# Nanobody substitutions against a TetR/AcrR family regulator

Target, a TetR/AcrR family transcriptional regulator from Actinomycetes: MPKGVTKRRPRTRAALLRAALATFAAHGFHASTIEQICEAAGYTRGAFYSNFGSKDELFLALFDDHSARIVSRIAELIDAATAEEFTLQDVADALSDIEPAERDWYLVSTEFTLHAIRNPHAARALAEHDARLRAEIARGLREQLTRAGRALTVDADELARLLIAIREGGLAQSYVEPDRLPPGRLERRFLVPLLTALTTDLG

Starting nanobody, numbered sequentially along the chain: DVQLQESGGGLVQAGGSLRLSCAASGSVDGFLAMGWWRQAPGKEREFVARIFSDGRIKLADSVKGRFTISIDSAENTLALQMNRLKPEDTAVYYCFAYREHLYWGQGTQVTVSS

In silico complex, binder last:
């Protein structure tokens, strides 16, 4: 049995995750305490430890939830594309969508990444979670680019790394100067030319 | 490494039919897309037909109504049925299959005499 699955309630876990994201975004990852998260969620430290062994584990669970949301959101946007012909622009538009809630996630995930750079155990754990998200993105890229009539000429895993780097780097700049660079603007401007250069026509 | 082997090319009179086959060394069900391009003498390669793993088909305007593309999972082959052939269909026909890379066959000659 996976740890925590048989004895925890989904409501409790979801409430702890929501409270954790808000608490980390407001106070910073290191300054936030388990007590603060529990108080915000309306649960005890006992309920917390029934679900998570540490703050690191809690963040990694947030990572998985956010990853699932990103993948699901991209799929929804692609499914909503009603054009007579599915195109490379449709793929690029889905990848360029940045929801307002992304800001809190950006702050927390960036702080955890800095923590992981300084802590080899956290780095290994983060790399494992990153690899799973990247595999999901790479699979989706191959499938949706093929649907758009394009075959990748580069490794899909490496393209997924590049797209994640562009998203993270763009958000860093956007959140510092949002009036000059709205979130997603770089992607909207450059993803189609980029994907065109990294693919070949299937007809 | 995937190998594609075309067969079924040859000489045919205008109005006739040919069926091209493309055998793959791996399972045809594992590809995201398979299809055909052709190249006539002195011309650029041109798209003919493709089929996606979900069954969606696209045909070039020049062959719609005359050509049919299909996958035979039992024979592990991609097929191109070419009916009402015209001299303009004369070309080397190349099979392709796409998975992690884009794979090409060696080509098979189709010659349509008037």
């Amino acid at each position: 049995m996976p740890k925590g699955v048989t004895k925890r309630r989904p409501r409790t876990r979801a409430a702890l995750l929501r409270a954790a994201l808000a608490t980390f975004a407001a106070h910073g990852f290191h300054a936030s305490t388990i007590e603060q998260i529990c108080e915000a969620a309306g649960y005890t430290r006992g309920a917390f430890y029934s679900n998570f062994g540490s703050k690191d584990e809690l963040f990694l669970a947030l990572f998985d939830d956010h990853s699932a949301r990103i993948v699901s959101r991209i799929a929804e946007l692609i499914d909503a594309a009603t054009a007579e012909e599915f195109t490379l622009q449709d793929v690029a538009d889905a990848l360029s969508d940045i929801e307002p809630a992304e800001r809190d996630w950006y702050l927390v995930s960036t702080e955890f990444t800095l923590h992981a750079i300084r802590n080899p155990h956290a780095a290994r754990a983060l790399a494992e979670h990153d690899a799973r998200l990247r595999a999901e993105i790479a699979r989706g890229l191959r499938e949706q680019l093929t649907r758009a009539g394009r075959a990748l000429t580069v490794d899909a895993d490496e393209l997924a790394r590049l797209l994640i780097a562009i998203r993270e780097g763009g958000l860093a700049q956007s959140y510092v100067e949002p009036d000059r660079l709205p979130p997603g603007r770089l992607e909207r401007r450059f993803l189609v030319p980029l994907l065109t250069a990294l693919t070949t026509d299937l007809g | 490494d995937v190998q594609l082997q075309e067969s079924g090319g040859g000489l045919v009179q205008a109005g006739g039919s040919l069926r091209l086959s493309c055998a793959a060394s791996g399972s045809v069900d594992g590809f995201l897309a398979m299809g055909w391009w052709r190249q006539a003498p002195g011309k650029e390669r041109e798209f003919v037909a493709r089929i996606f793993s979900d069954g969606r088909i696209k045909l070039a305007d020049s062959v719609k109504g005359r050509f049919t593309i299909s996958i035979d999972s039992a024979e592990n082959t991609l097929a191109l049925q070419m009916n009402r052939l015209k001299p303009e269909d004369t070309a080397v026909y190349y099979c392709f299959a796409y998975r992690e890379h884009l794979y090409w066959g060696q080509g098979t000659q189709v010659t349509v005499s008037s």

All structures and binding effects here are computed predictions, not experimental measurements.

## R50I

Can isoleucine replace the nanobody's Arg50, in CDR2?

Result: R50I is predicted to be neutral. Arg50 lies against the target's Leu202, and isoleucine keeps that contact, suggesting that a nonpolar surface suffices here in the starting design. That design remains the parent.

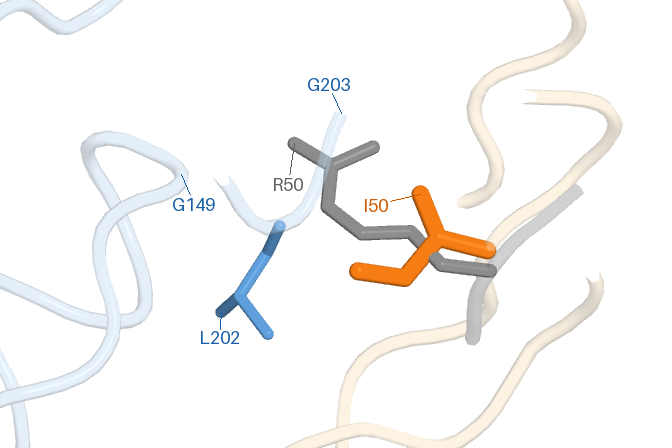
R50I near Gly149, Leu202 and Gly203, with the old side chain gray, the new one orange and target residues blue. Here and below, any dashes link polar atoms that lie close in one sampled model; the text follows the consensus of the predictions, so the two can differ.

## Y98D

What happens when CDR3's Tyr98 becomes aspartate?

Result: Y98D is predicted to be strongly deleterious and is dropped. Tyr98 touches the target's Thr146, Ala151 and Leu202 and hydrogen-bonds to the backbone of its Leu152. The candidate has no reliable binding mode, plausibly because a short, charged side chain cannot cover this largely nonpolar patch.

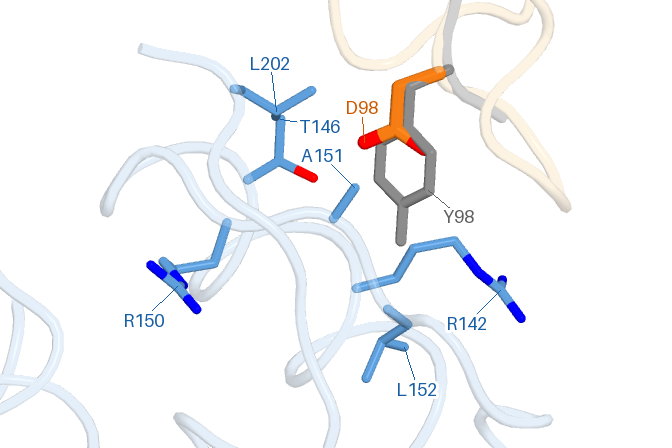
Y98D overlaid on the parent's pose, near target Thr146, Ala151, Leu152 and Leu202.

## L32I and Y98G

How does isoleucine at CDR1 position 32 fare with glycine at 98?

Result: The pair underperforms badly in silico and is discarded. The parent's Leu32 rests against the target's Arg142 and Thr146, but the candidate cannot be placed with confidence. Losing the whole Tyr98 side chain is the likelier cause, though neither substitution is tested alone.

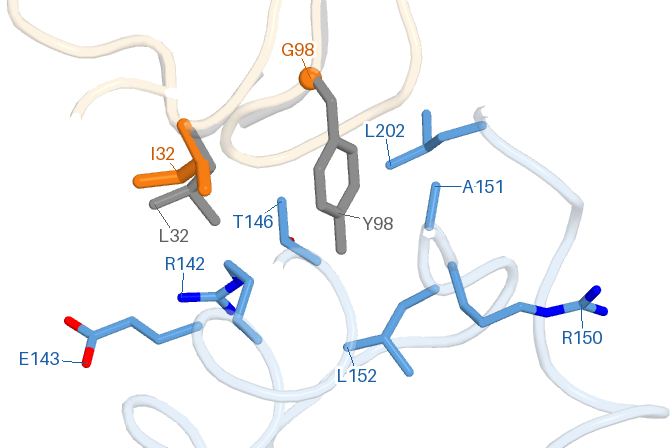
L32I and Y98G overlaid on the parent's pose, near target Arg142, Thr146, Ala151 and Leu202.

## R50Y

Does an aromatic ring suit position 50?

Result: R50Y is predicted to bind far more weakly, so Arg50 stays. Its contact with the target's Leu202 gives way to an uncertain placement of the whole nanobody. Since isoleucine is tolerated in this parent, the broad, rigid ring may be a poor fit.

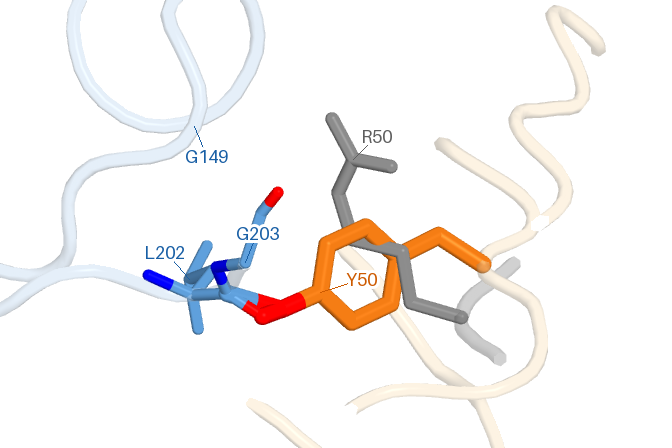
R50Y beside target Gly149, Leu202 and Gly203.

## R50F and Y98F

What about phenylalanine at both 50 and 98?

Result: This is a large predicted loss, and the parent stands. Both original residues touch the target's Leu202, whereas the candidate has no dependable docking. It puts another ring at 50 and removes the hydroxyl that lets Tyr98 bond to the target's Leu152 backbone; either could be responsible.

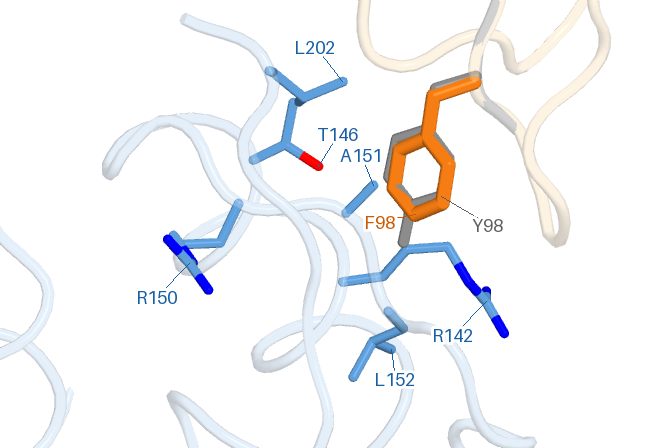
Y98F overlaid on the parent's pose, near target Thr146, Ala151, Leu152 and Leu202.

## R56F

What does exchanging CDR2's Arg56 for phenylalanine do?

Result: R56F is predicted to be beneficial and becomes the parent. Arg56 presses against the target's Arg147, bringing positive charges together. Phe56 instead contacts the target's Ala83, while the nanobody's Asp54 gains a salt bridge to Arg147. Replacing repulsion with attraction probably explains the gain.

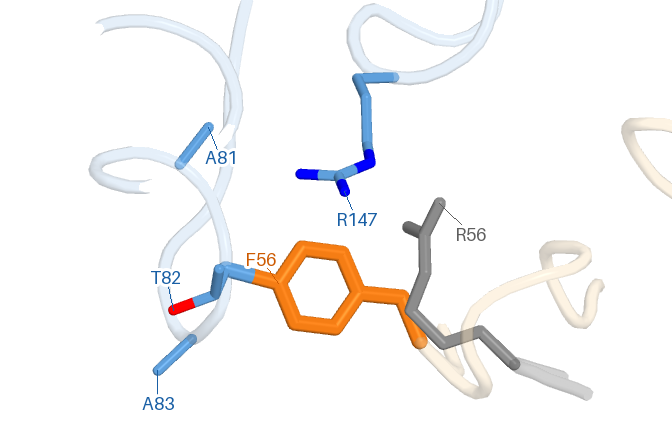
R56F among target Ala81, Thr82, Ala83 and Arg147.

## R50Y with Phe56 in place

How does tyrosine at 50 behave in this parent?

Result: R50Y again underperforms heavily in silico and is set aside. Arg50 now hydrogen-bonds to the backbone of the target's Gly203. With tyrosine, no convincing complex emerges, consistent with a ring that fits poorly and cannot reproduce that bond.

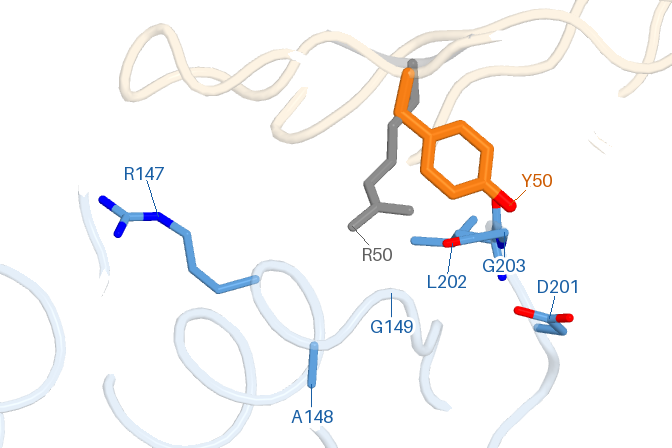
R50Y overlaid on the parent's pose, near target Arg147, Gly149, Leu202 and Gly203.

## K58L and L102W

Can CDR2 take leucine at 58 while CDR3 takes tryptophan at 102?

Result: The combination is predicted to be severely deleterious and is not kept. Lys58 forms a salt bridge with the target's Glu85 and a hydrogen bond to its Gly203 backbone, while Leu102 touches its Leu202. The candidate's position is unresolved. Leucine cannot make those polar bonds and tryptophan may crowd Leu202, but the effects cannot be separated.

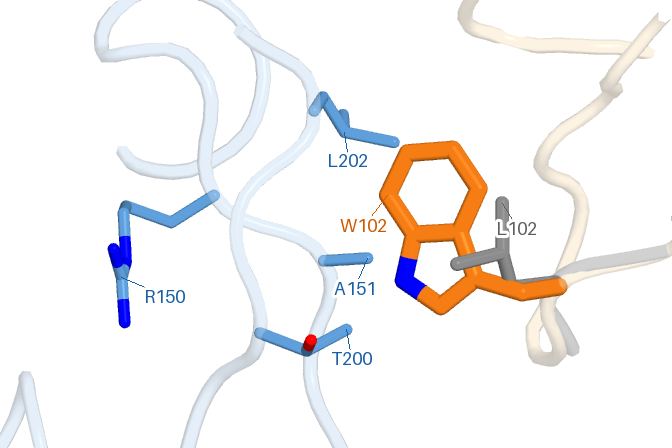
L102W overlaid on the parent's pose, near target Arg150, Ala151, Thr200 and Leu202.

## Y98N

Can a small, uncharged polar residue stand in for Tyr98?

Result: Y98N is predicted to bind more weakly, so tyrosine stays. Asn98 hydrogen-bonds to the target's Thr146 but gives up tyrosine's bonds to Arg142 and the Leu152 backbone, along with its packing against Thr146, Ala151 and Leu202. The nanobody's Leu32 and Leu102 pick up contacts with Thr146 and Ala151, respectively, apparently too little to compensate.

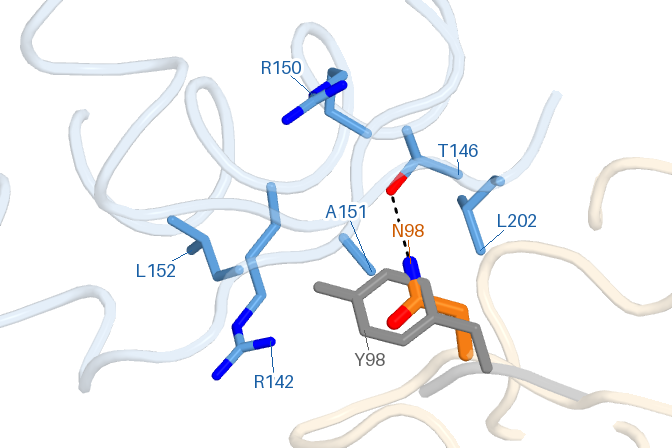
Y98N among target Arg142, Thr146, Ala151, Leu152 and Leu202.

## R99Y and L102Y

What follows from tyrosines at CDR3 positions 99 and 102?

Result: The pair brings a steep predicted loss and is dropped. In the parent, Arg99's backbone hydrogen-bonds to the target's Arg142, and Leu102 meets its Leu202. The candidate yields no trustworthy arrangement. Both candidates with a ring at 102 fare poorly, hinting at crowding, but each carries another substitution.

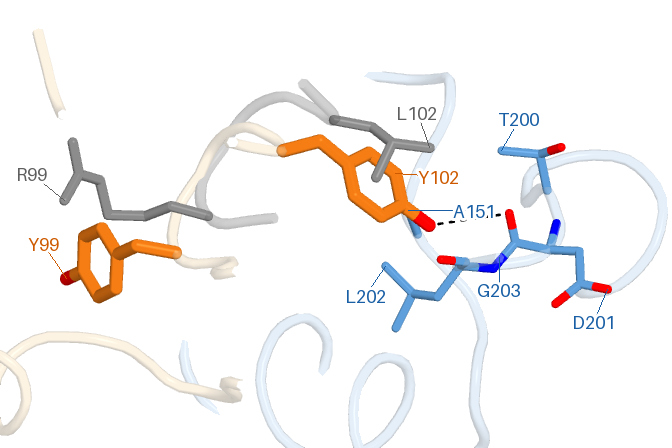
R99Y and L102Y, with target Ala151, Thr200, Asp201, Leu202 and Gly203.

## F52D and F56L

How does CDR2 respond to aspartate at 52 and leucine at 56?

Result: This candidate outperforms the parent in silico and replaces it. Phe52 lies against the target's Thr146 and Arg147, which Asp52 only grazes, while position 56 switches from the target's Ala83 to Arg147. The nanobody's Leu32 gains contact with Thr146, and its Arg50 bonds to that residue's backbone. Extra negative charge near Arg147 may help, although neither substitution can be credited alone.

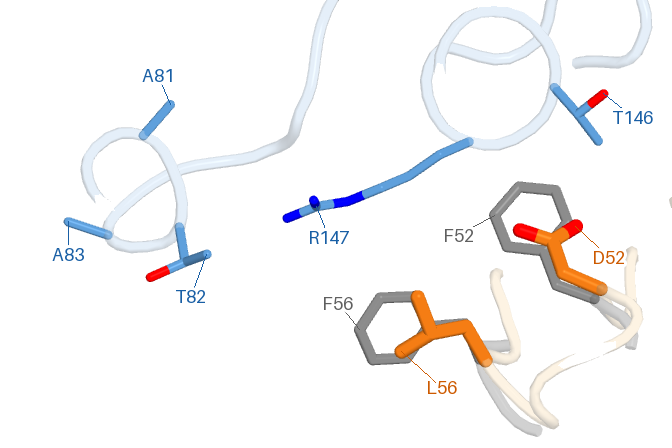
F52D and F56L near target Ala83, Thr146 and Arg147.

## R50Q

Can glutamine take over Arg50's hydrogen bonding?

Result: R50Q is predicted to bind much more weakly and is rejected. Arg50 now bonds to the target's backbone at Thr146 and Gly203, and the candidate has no well-defined binding mode. Glutamine may be too short to span those sites, while lacking the nonpolar character that lets isoleucine serve in the starting design.

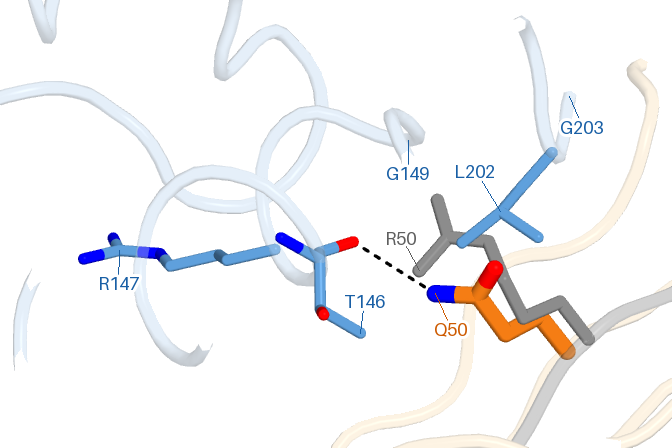
R50Q near target Thr146, Arg147, Leu202 and Gly203.

## R99E and E100Y

What do glutamate at 99 and tyrosine at 100 do in CDR3?

Result: Together they are predicted to be neutral, leaving the parent unchanged. Glu99 keeps the hydrogen bond to the target's Arg142, which uses the nanobody's backbone and so can survive a charge reversal. Tyr100 leans on Arg142 where Glu100 only brushes it, without a net benefit.

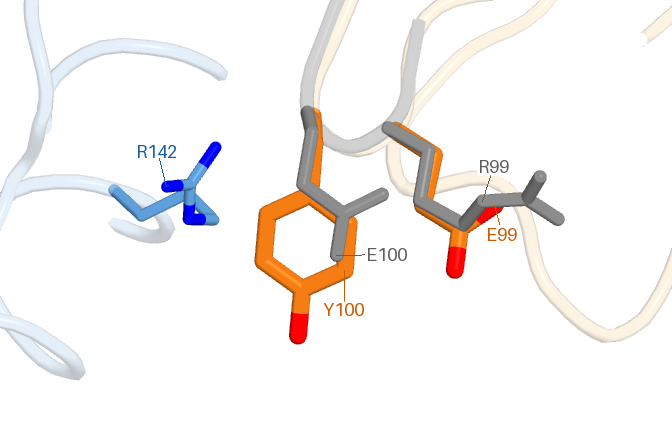
R99E and E100Y beside target Arg142.

## F96L

Does CDR3 position 96 need its ring?

Result: F96L makes little predicted difference and is not adopted. Leucine preserves phenylalanine's contact with the target's Leu202. The nanobody's Trp37 loses its bond to the Leu202 backbone, its Arg50 trades the backbone of Thr146 for that of Arg147, and its Leu102 moves from Leu202 to Ala151. These shifts appear to balance out.

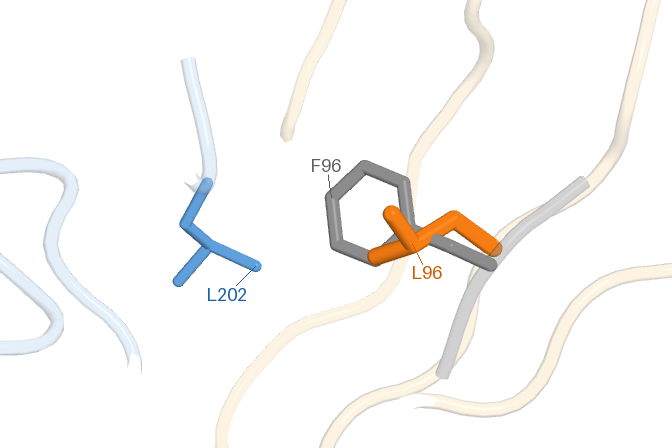
F96L beside target Leu202.

## L32M and F96I

How does methionine at 32 combine with isoleucine at 96?

Result: The candidate performs about like the parent in silico and is not carried forward. Met32 keeps leucine's contacts with the target's Arg142 and Thr146 and adds Glu143, while Ile96, unlike phenylalanine, scarcely reaches Leu202. The nanobody also loses Trp37's bond to the Leu202 backbone, Arg50's bond to the Thr146 backbone and Leu102's contact with Leu202. The contacts do not clearly explain why this costs so little.

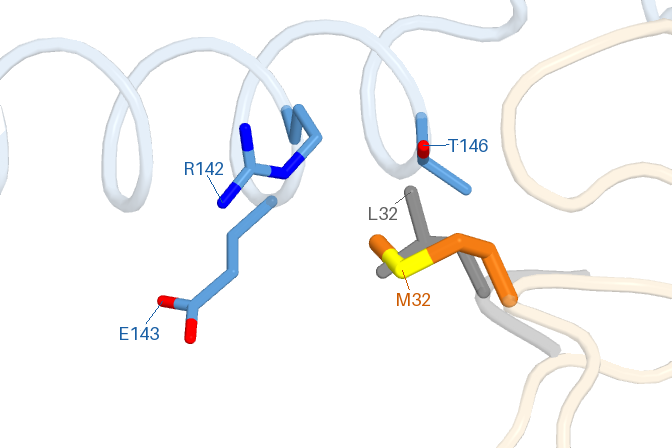
L32M near target Arg142, Glu143 and Thr146.

## F96Y

What does adding a hydroxyl to Phe96 do?

Result: F96Y is predicted to be neutral, so the parent keeps phenylalanine. Tyr96 retains the contact with the target's Leu202 and adds a hydrogen bond to its backbone. That bond may only repay the cost of taking the hydroxyl out of water.

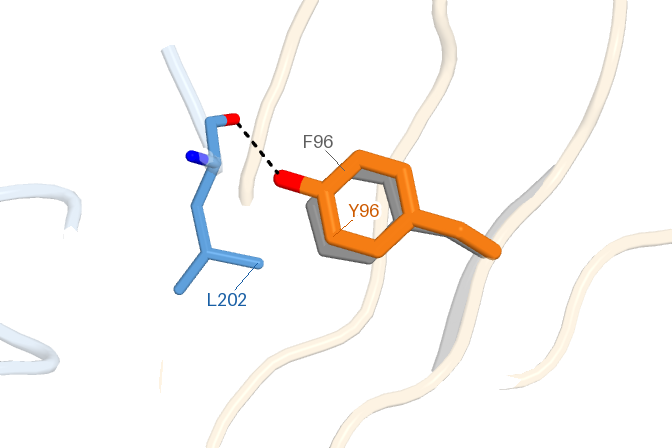
F96Y beside target Leu202.

## L56W and F96Y

What happens when tryptophan at 56 accompanies tyrosine at 96?

Result: The pair is predicted to bind more tightly and is kept. Trp56, like leucine, lies against the target's Arg147, and Tyr96 again touches Leu202 and bonds to its backbone. The nanobody's Asp52 gains a salt bridge to Arg147, and its Arg50 bonds to that residue's backbone, despite bringing positive charges close. Since F96Y alone is neutral, the gain points to Trp56, alone or in concert with Tyr96. Its broad ring may offer arginine a favorable cation–π surface.

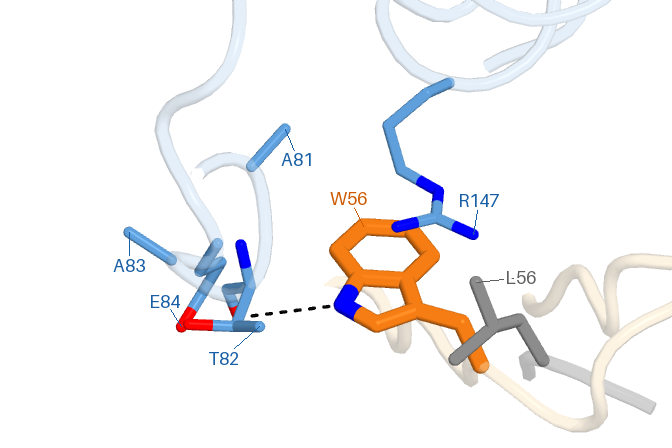
L56W near target Ala81, Thr82, Ala83, Glu84 and Arg147.

## The final design

The best design carries F52D, R56W and F96Y relative to the start. It far outperforms the starting nanobody in silico, with a confidently modelled interface.

Final sequence: DVQLQESGGGLVQAGGSLRLSCAASGSVDGFLAMGWWRQAPGKEREFVARIDSDGWIKLADSVKGRFTISIDSAENTLALQMNRLKPEDTAVYYCYAYREHLYWGQGTQVTVSS

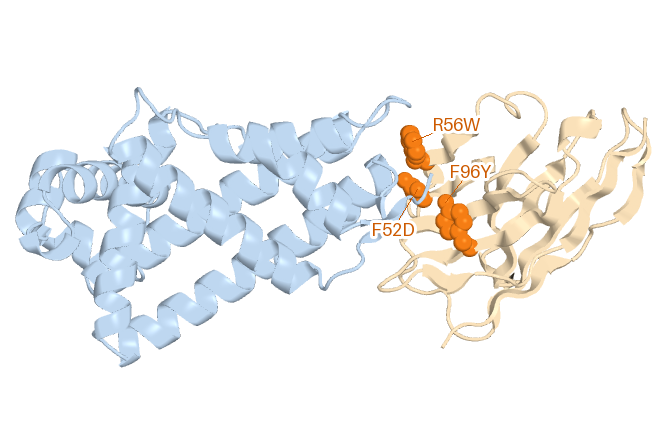
The final complex, with the target pale blue, the nanobody pale orange and side chains that differ from the start as orange spheres.

## What this target wants from a binder

Around the target's Arg147, the predictions favor acidic partners and an uncharged, hydrophobic neighbor. The nanobody's Asp52 and Asp54 supply salt bridges, and Trp56 supplies a broad ring. Arginine at 56 is best avoided.

Around the target's Leu202, they favor hydrophobic cover with hydrogen bonds to exposed backbone. The nanobody's Tyr98 is central, touching Ala151 and Leu202 and bonding to Leu152; every candidate replacing it is a predicted loss. Position 96 is more forgiving, accepting phenylalanine, tyrosine or leucine. Framework Trp37 contacts the target's Asp201 and Leu202, while the nanobody's Phe47 and Lys58 meet Gly203.

Between these patches, the predictions favor arginine at nanobody position 50, where it reaches the target's backbone at Thr146, Arg147 and Gly203. Isoleucine is tolerated in the starting design, but aromatic rings and glutamine fare poorly. Leucine at 32 covers the target's Arg142 and Thr146, and methionine appears acceptable. Replacing Lys58 or putting a ring at 102 also looks risky, though that evidence comes only from paired substitutions.